The starting design is a 68-residue minibinder against a Roadblock/LAMTOR2 domain-containing protein from a Latescibacteria bacterium.

Target: MEALEKALDILRNEAEAEGSMIVGRDGLTLSQVGAIGDVESIGALASNSLRSPQSLGEQLGNGGLVQVLMQFERGVVVVEPLTEDYVLVMVAGEDANIGMMRYALRKHKVDLIEALT

Starting design: NPSRRLYARLIIFVFGRNPDGRITIRFVYLRQRRATGRIEVVDAGAVTVDEDDADAARNRITRAVLAL

Structure prediction before any mutation:
Amino acid sequence: MEALEKALDILRNEAEAEGSMIVGRDGLTLSQVGAIGDVESIGALASNSLRSPQSLGEQLGNGGLVQVLMQFERGVVVVEPLTEDYVLVMVAGEDANIGMMRYALRKHKVDLIEALT
Amino acid sequence: NPSRRLYARLIIFVFGRNPDGRITIRFVYLRQRRATGRIEVVDAGAVTVDEDDADAARNRITRAVLAL
């Protein structure tokens, strides 16, 4: 738990994100750092956002889902599967640097997965 | 920008890894009219690029759809 929160916070800082969280595919939040609004609602919605893209990719034979990125008017939400059971959610504001966020995710994903096991 | 006053805008990107290692980026550009809440799909599509080009490709898609 503390190692996981540390890895999440390192990721959040390098991505310059407002908040990061790990949520189970069941919708329950495992860990969170930073400024995230209603954590339980955001976790559930983010976890659910992977269902249709993942199913479509499997049906079309186009390989595995890597990431869903939602670019809103004044912010960005990134949802990325880490394991079969857990997904990462990262939230950033209007000044988000999406390239940096995706780079930081690629750099730290292994550390997060190790902390989950 | 007058479009921002009339619409809430959202771009959804889905990144998938193909068996050959390349990344397919699927996107949907949505607008919701603030006055009515009605949502329209303005544009959608897919591109396949090498992984190292995925960030540049996403950026190009963003610029292209927001110009609509």

All structures and binding effects described here come from computation rather than measurement. The binder's first strand, from R9 to R17, pairs through its backbone with the target's G64 to E73 stretch. Binder L10, I12 and V14 lie against target F72, M70 and P53, while I11, F13 and F15 cover Q71, L69 and Q67 on the other face. From the binder's second helix, D55, R58 and T62 reach target R102, I98 and Q71. Each variant is compared with the working design, the best one so far.

F13S/A54Q changes a binder ring resting on target L69 and a helix alanine that grazes R102. It ranks about the same and is set aside. S13 keeps the backbone pairing and L69 contact, Q54 hydrogen-bonds to R102, and binder R58 now touches L69. These gains may offset the smaller side chain and the lost R4 salt bridge and T62 hydrogen bond.

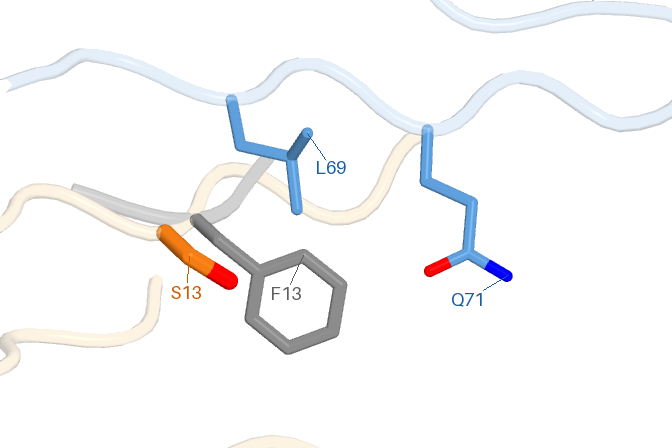
F13S beside target L69 and Q71, with the old side chain gray, the new one orange and target residues blue. In every panel, a dashed line is a polar contact in that particular model; only those that persist from model to model count as bonds in the text.

R58I/T62V replaces two helix residues that hydrogen-bond to target Q71, with R58 also leaning on I98. The pair is predicted to be severely damaging, and the binder cannot be placed reliably. Neither new side chain can form hydrogen bonds, which may leave Q71 without partners.

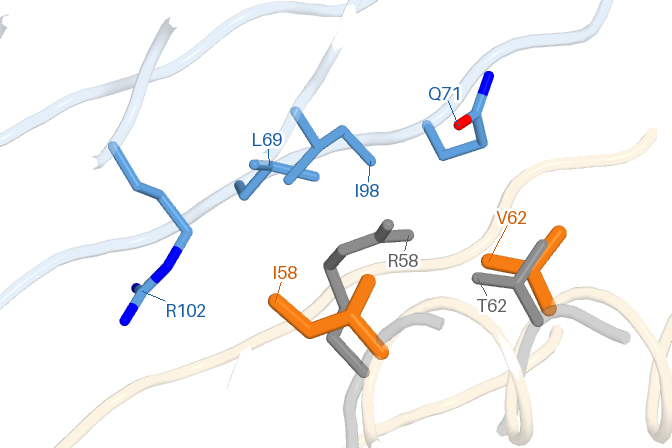
R58I/T62V with target L69, Q71, I98 and R102.

In R9F/F15L, the binder's arginine has a salt bridge and backbone hydrogen bonds with target E73, and its phenylalanine lies against Q67 and R102. This variant ranks worse. F9 merely touches E73, although binder R34 picks up a salt bridge there. L15 keeps the backbone pairing but loses the packing, so either site could be responsible.

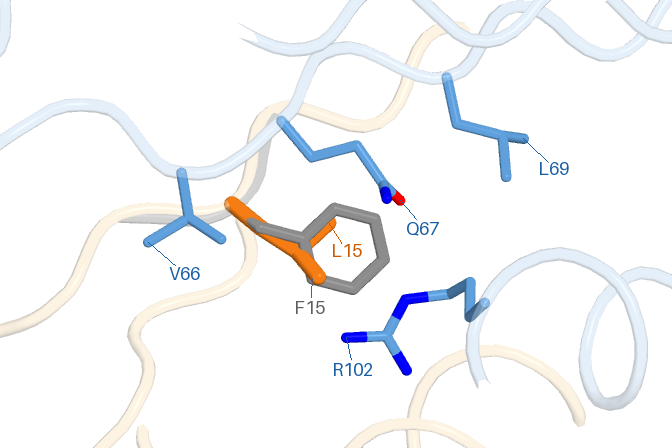
F15L near target V66, Q67, L69 and R102.

I12E/D55K alters the binder's contact with target M70 and its salt bridge to R102. Predicted binding is greatly impaired, with no dependable pose. Both changes are plausible causes: one brings a charge to a hydrophobic surface, and the other faces an arginine with a like charge.

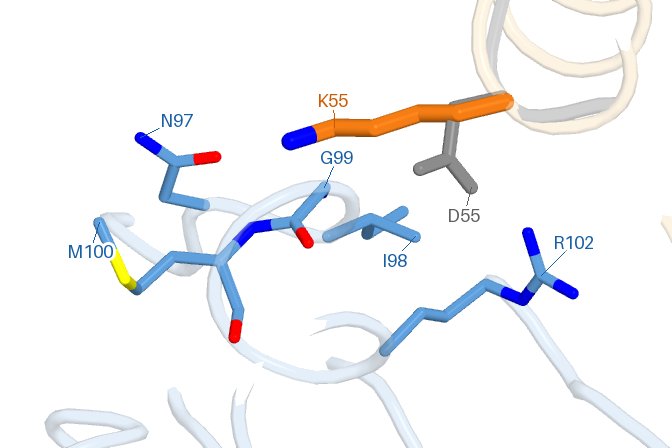
D55K laid onto the earlier design's pose, near target I98, G99 and R102.

L10N/F13W acts on both faces of the binder strand, where L10 meets target M70 and F72 and F13 meets L69. It ranks far worse, and its placement is uncertain. Asparagine probably suits the hydrophobic patch poorly, and tryptophan may be too bulky, but their effects cannot be separated.

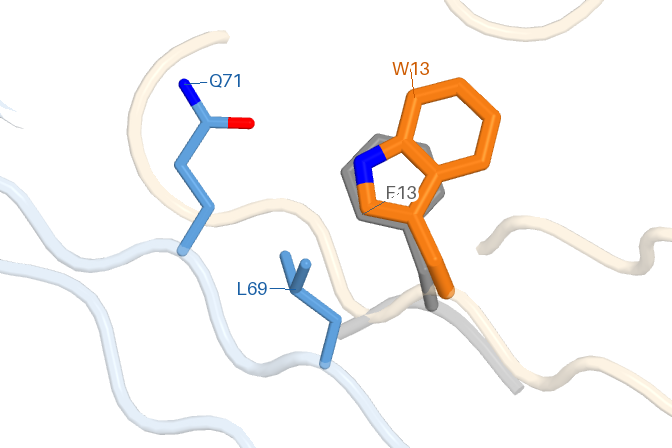
F13W beside target L69 and Q71.

R9T/L10V shortens the binder residues that engage target E73 and the M70/F72 patch. It is predicted to improve binding and becomes the working design. T9 touches and hydrogen-bonds to E73, and V10 retains both hydrophobic contacts. Threonine and valine are β-branched and favor strands, which may make up for the lost salt bridge.

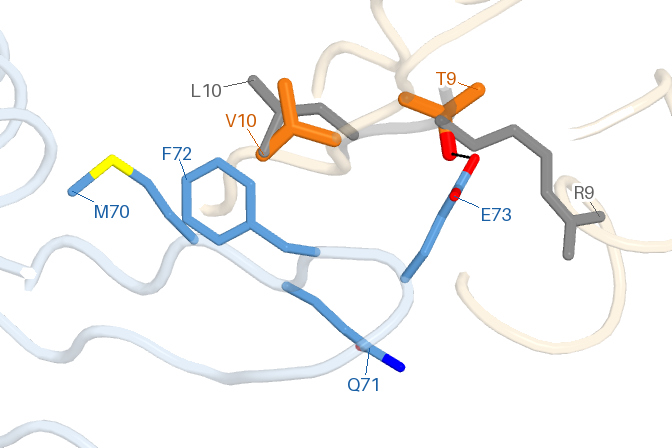
R9T/L10V with target M70, Q71, F72 and E73.

R4E/F13E puts acids in place of binder R4, which now touches target E73 close to the like-charged R74, and F13, on L69. The result ranks far worse. E4 gains a salt bridge to R74, and E13 keeps its pairing and contact with L69. Binder V14 reaches V68, but R58 loses its hydrogen bond to Q71. A charge against L69 may cost more than the salt bridge returns.

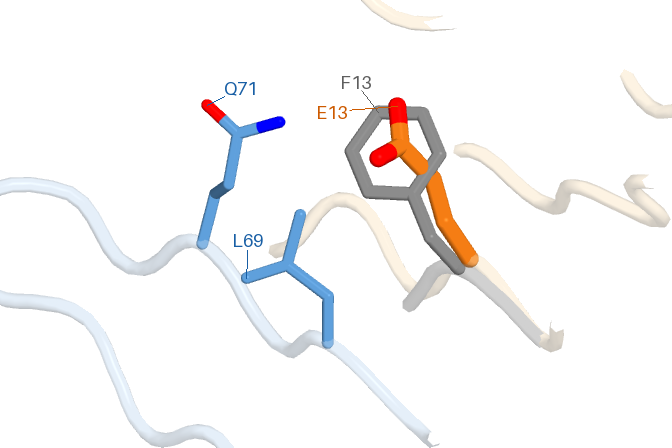
F13E next to target L69 and Q71.

I11V/F15L trims the binder side chains covering target Q71 and the Q67/R102 pair. A large loss of binding is predicted. The backbone hydrogen bonds survive, yet both positions lose their packing, suggesting that strand pairing needs side-chain support. F15L has now appeared in two poorer variants, though never alone.

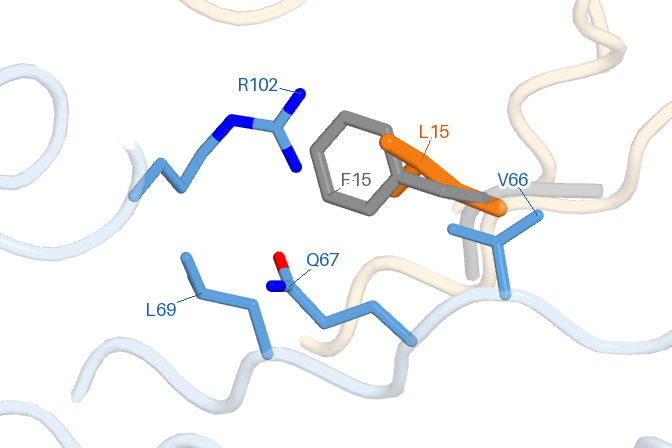
F15L with target V66, Q67, L69 and R102.

N18V/R58E changes a binder asparagine that only brushes target N62, and the arginine contacting Q71 and I98. It ranks much worse. V18 adds a backbone hydrogen bond to N62, while E58 stays against I98 but no longer bonds to Q71. As with R58I/T62V, losing the arginine is a plausible cause.

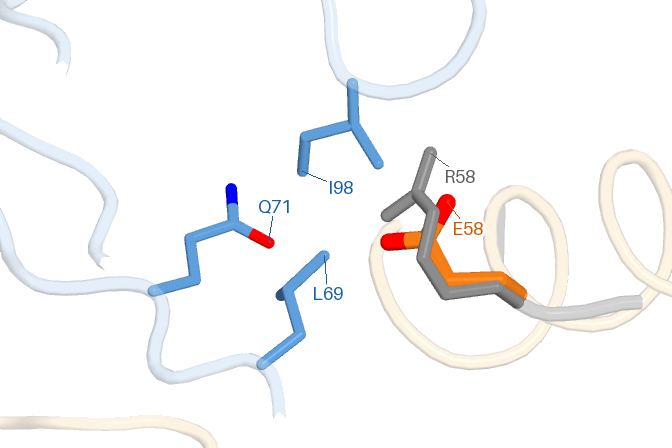
R58E near target L69, Q71 and I98.

With R4L/I12V, the mutations fall on binder residues touching target E73 and M70. Binding is predicted to be impaired. L4 makes little contact with E73, while V12 still meets M70. The weaker contact at position 4 may contribute, but the pair leaves this open.

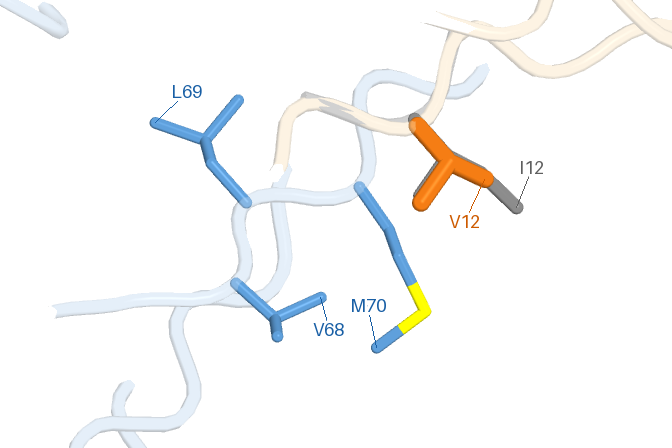
I12V beside target V68, L69 and M70.

V10L/G16Y restores the binder's leucine at target M70 and F72 and replaces a glycine that scarcely reaches G64 and V66. This variant ranks better and is carried forward. L10 keeps the same partners. Y16 hydrogen-bonds to the backbone of target P53 and nestles among P53, G57, N62, G64 and L65. Binder V14 also gains contact with V68, and R26 a hydrogen bond to N62. The tyrosine likely fills room left by the target's glycines, although it is not tested alone.

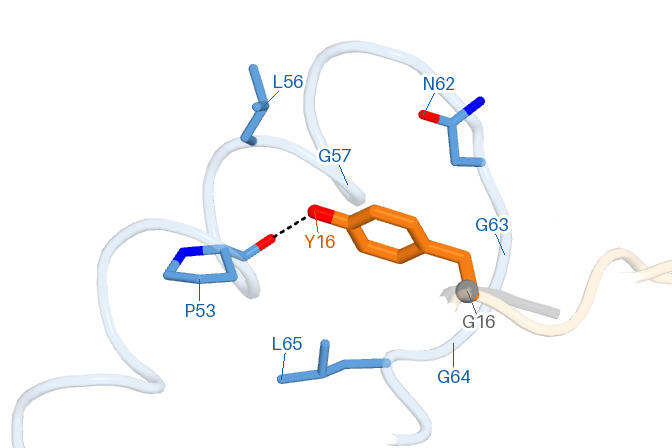
G16Y among target P53, G57, N62, G64 and L65.

F27Y/I39V involves the binder's second and third strands, at positions with no lasting target contact. The pair is predicted to be tolerated, and the working design stays. Neither new residue reaches the target. A salt bridge that binder D55 has formed with target R106 disappears at no evident cost.

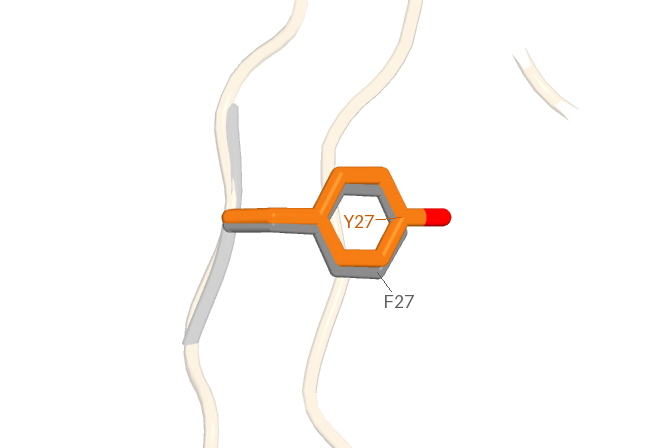
F27Y, with no target residue close enough to draw.

R17L/R26P replaces binder R17, backbone-paired with target G64, and R26, which touches L60 and hydrogen-bonds to N62. It ranks worse. L17 keeps the pairing, but P26 loses the arginine's contacts, and binder R58 and T62 both let go of Q71. Proline lacks a backbone NH and may distort the binder's sheet, which could explain these distant losses.

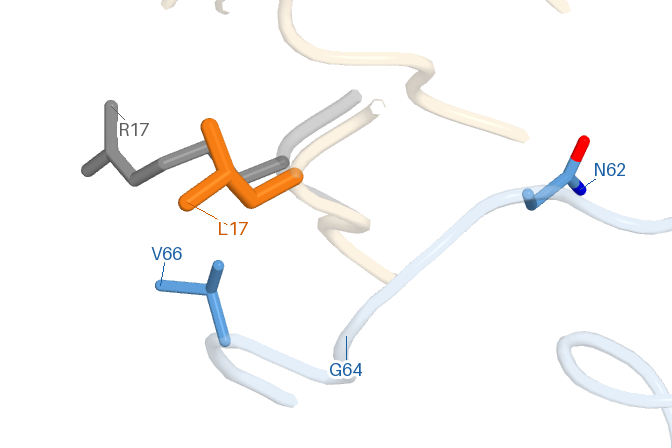
R17L near target N62, G64 and V66.

S3N/L6D changes two residues in the binder's first helix, neither steadily touching the target. The ranking hardly moves, and the mutations are not kept. Both new side chains also stay clear of the interface, probably explaining the small effect.

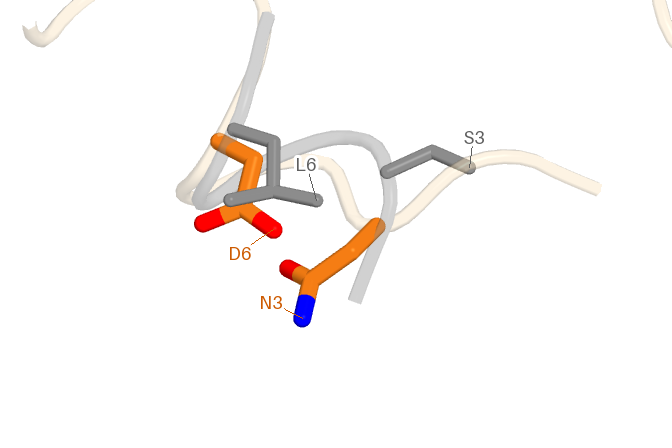
S3N/L6D, with no target residue near enough to show.

F27Y/V42P again alters second- and third-strand binder positions that lack stable target contacts. Predicted binding is essentially unchanged, so the working design remains. The new residues stay off the target, while binder N18 gains contact with N62 and D55 again loses R106.

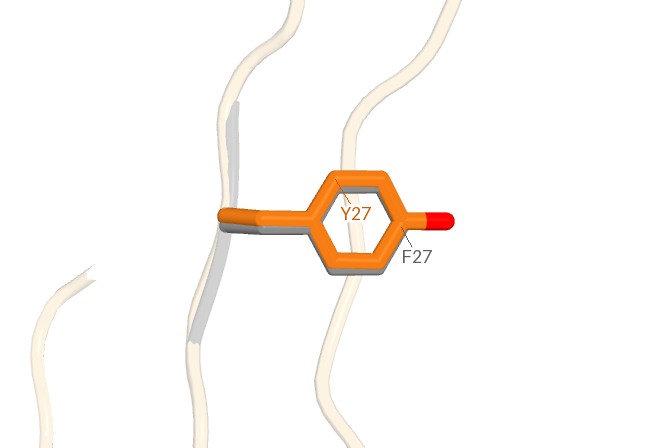
F27Y, with no target residue within drawing range.

Y7F/I12V removes a hydroxyl from a binder residue that skims target E73 and shortens the isoleucine on M70. It ranks level with the working design and is not adopted. Both contacts persist. Valine thus seems acceptable at position 12, hinting that R4L drove the earlier decline, though the backgrounds differ.

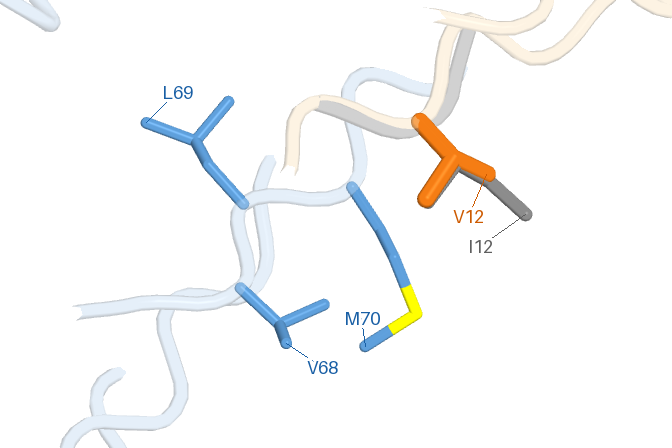
I12V with target V68, L69 and M70.

The best design overall comes from the V10L/G16Y variant. Since position 10 has returned to leucine, it differs from the start only by R9T/G16Y. It ranks far better than the starting design, and its predicted interface is confident.

Final design: NPSRRLYATLIIFVFYRNPDGRITIRFVYLRQRRATGRIEVVDAGAVTVDEDDADAARNRITRAVLAL

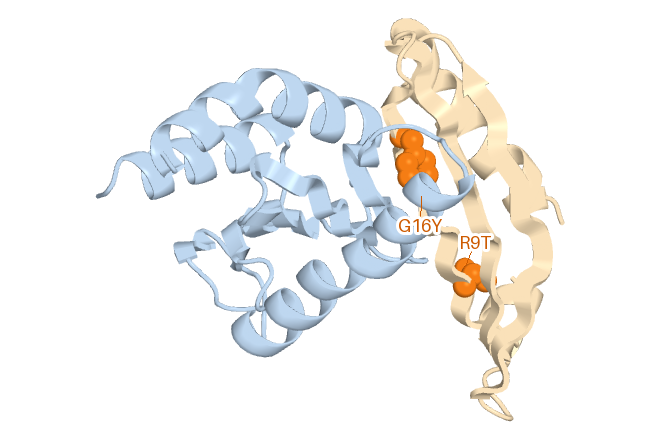
The final complex, with the target pale blue, the binder pale orange and the side chains changed from the start as orange spheres.

For this target, the predictions favor a binder strand paired along target G64 to Q71, with side chains packed on both faces. On one face, they favor leucine or valine at binder position 10 and isoleucine or valine at 12, against M70 and F72, along with V14 at P53 and V68 and a tyrosine at 16 between P53 and L65. On the other, they favor keeping I11 on Q71 and F15 on Q67 and R102. Position 13 accepts phenylalanine or, alongside A54Q, serine. Threonine suits position 9, so a salt bridge from there to E73 appears dispensable.

Around the strand, the favored arrangement keeps binder R58 and T62 hydrogen-bonded to Q71, an acid at 55 facing R102, and R26 at L60 and N62. Because the mutations come in pairs, individual blame remains an inference. Even so, the predictions argue against asparagine at 10, acids at 12 or 13, tryptophan at 13, leucine at 15, proline at 26, a positive charge at 55 and removal of the arginine at 58.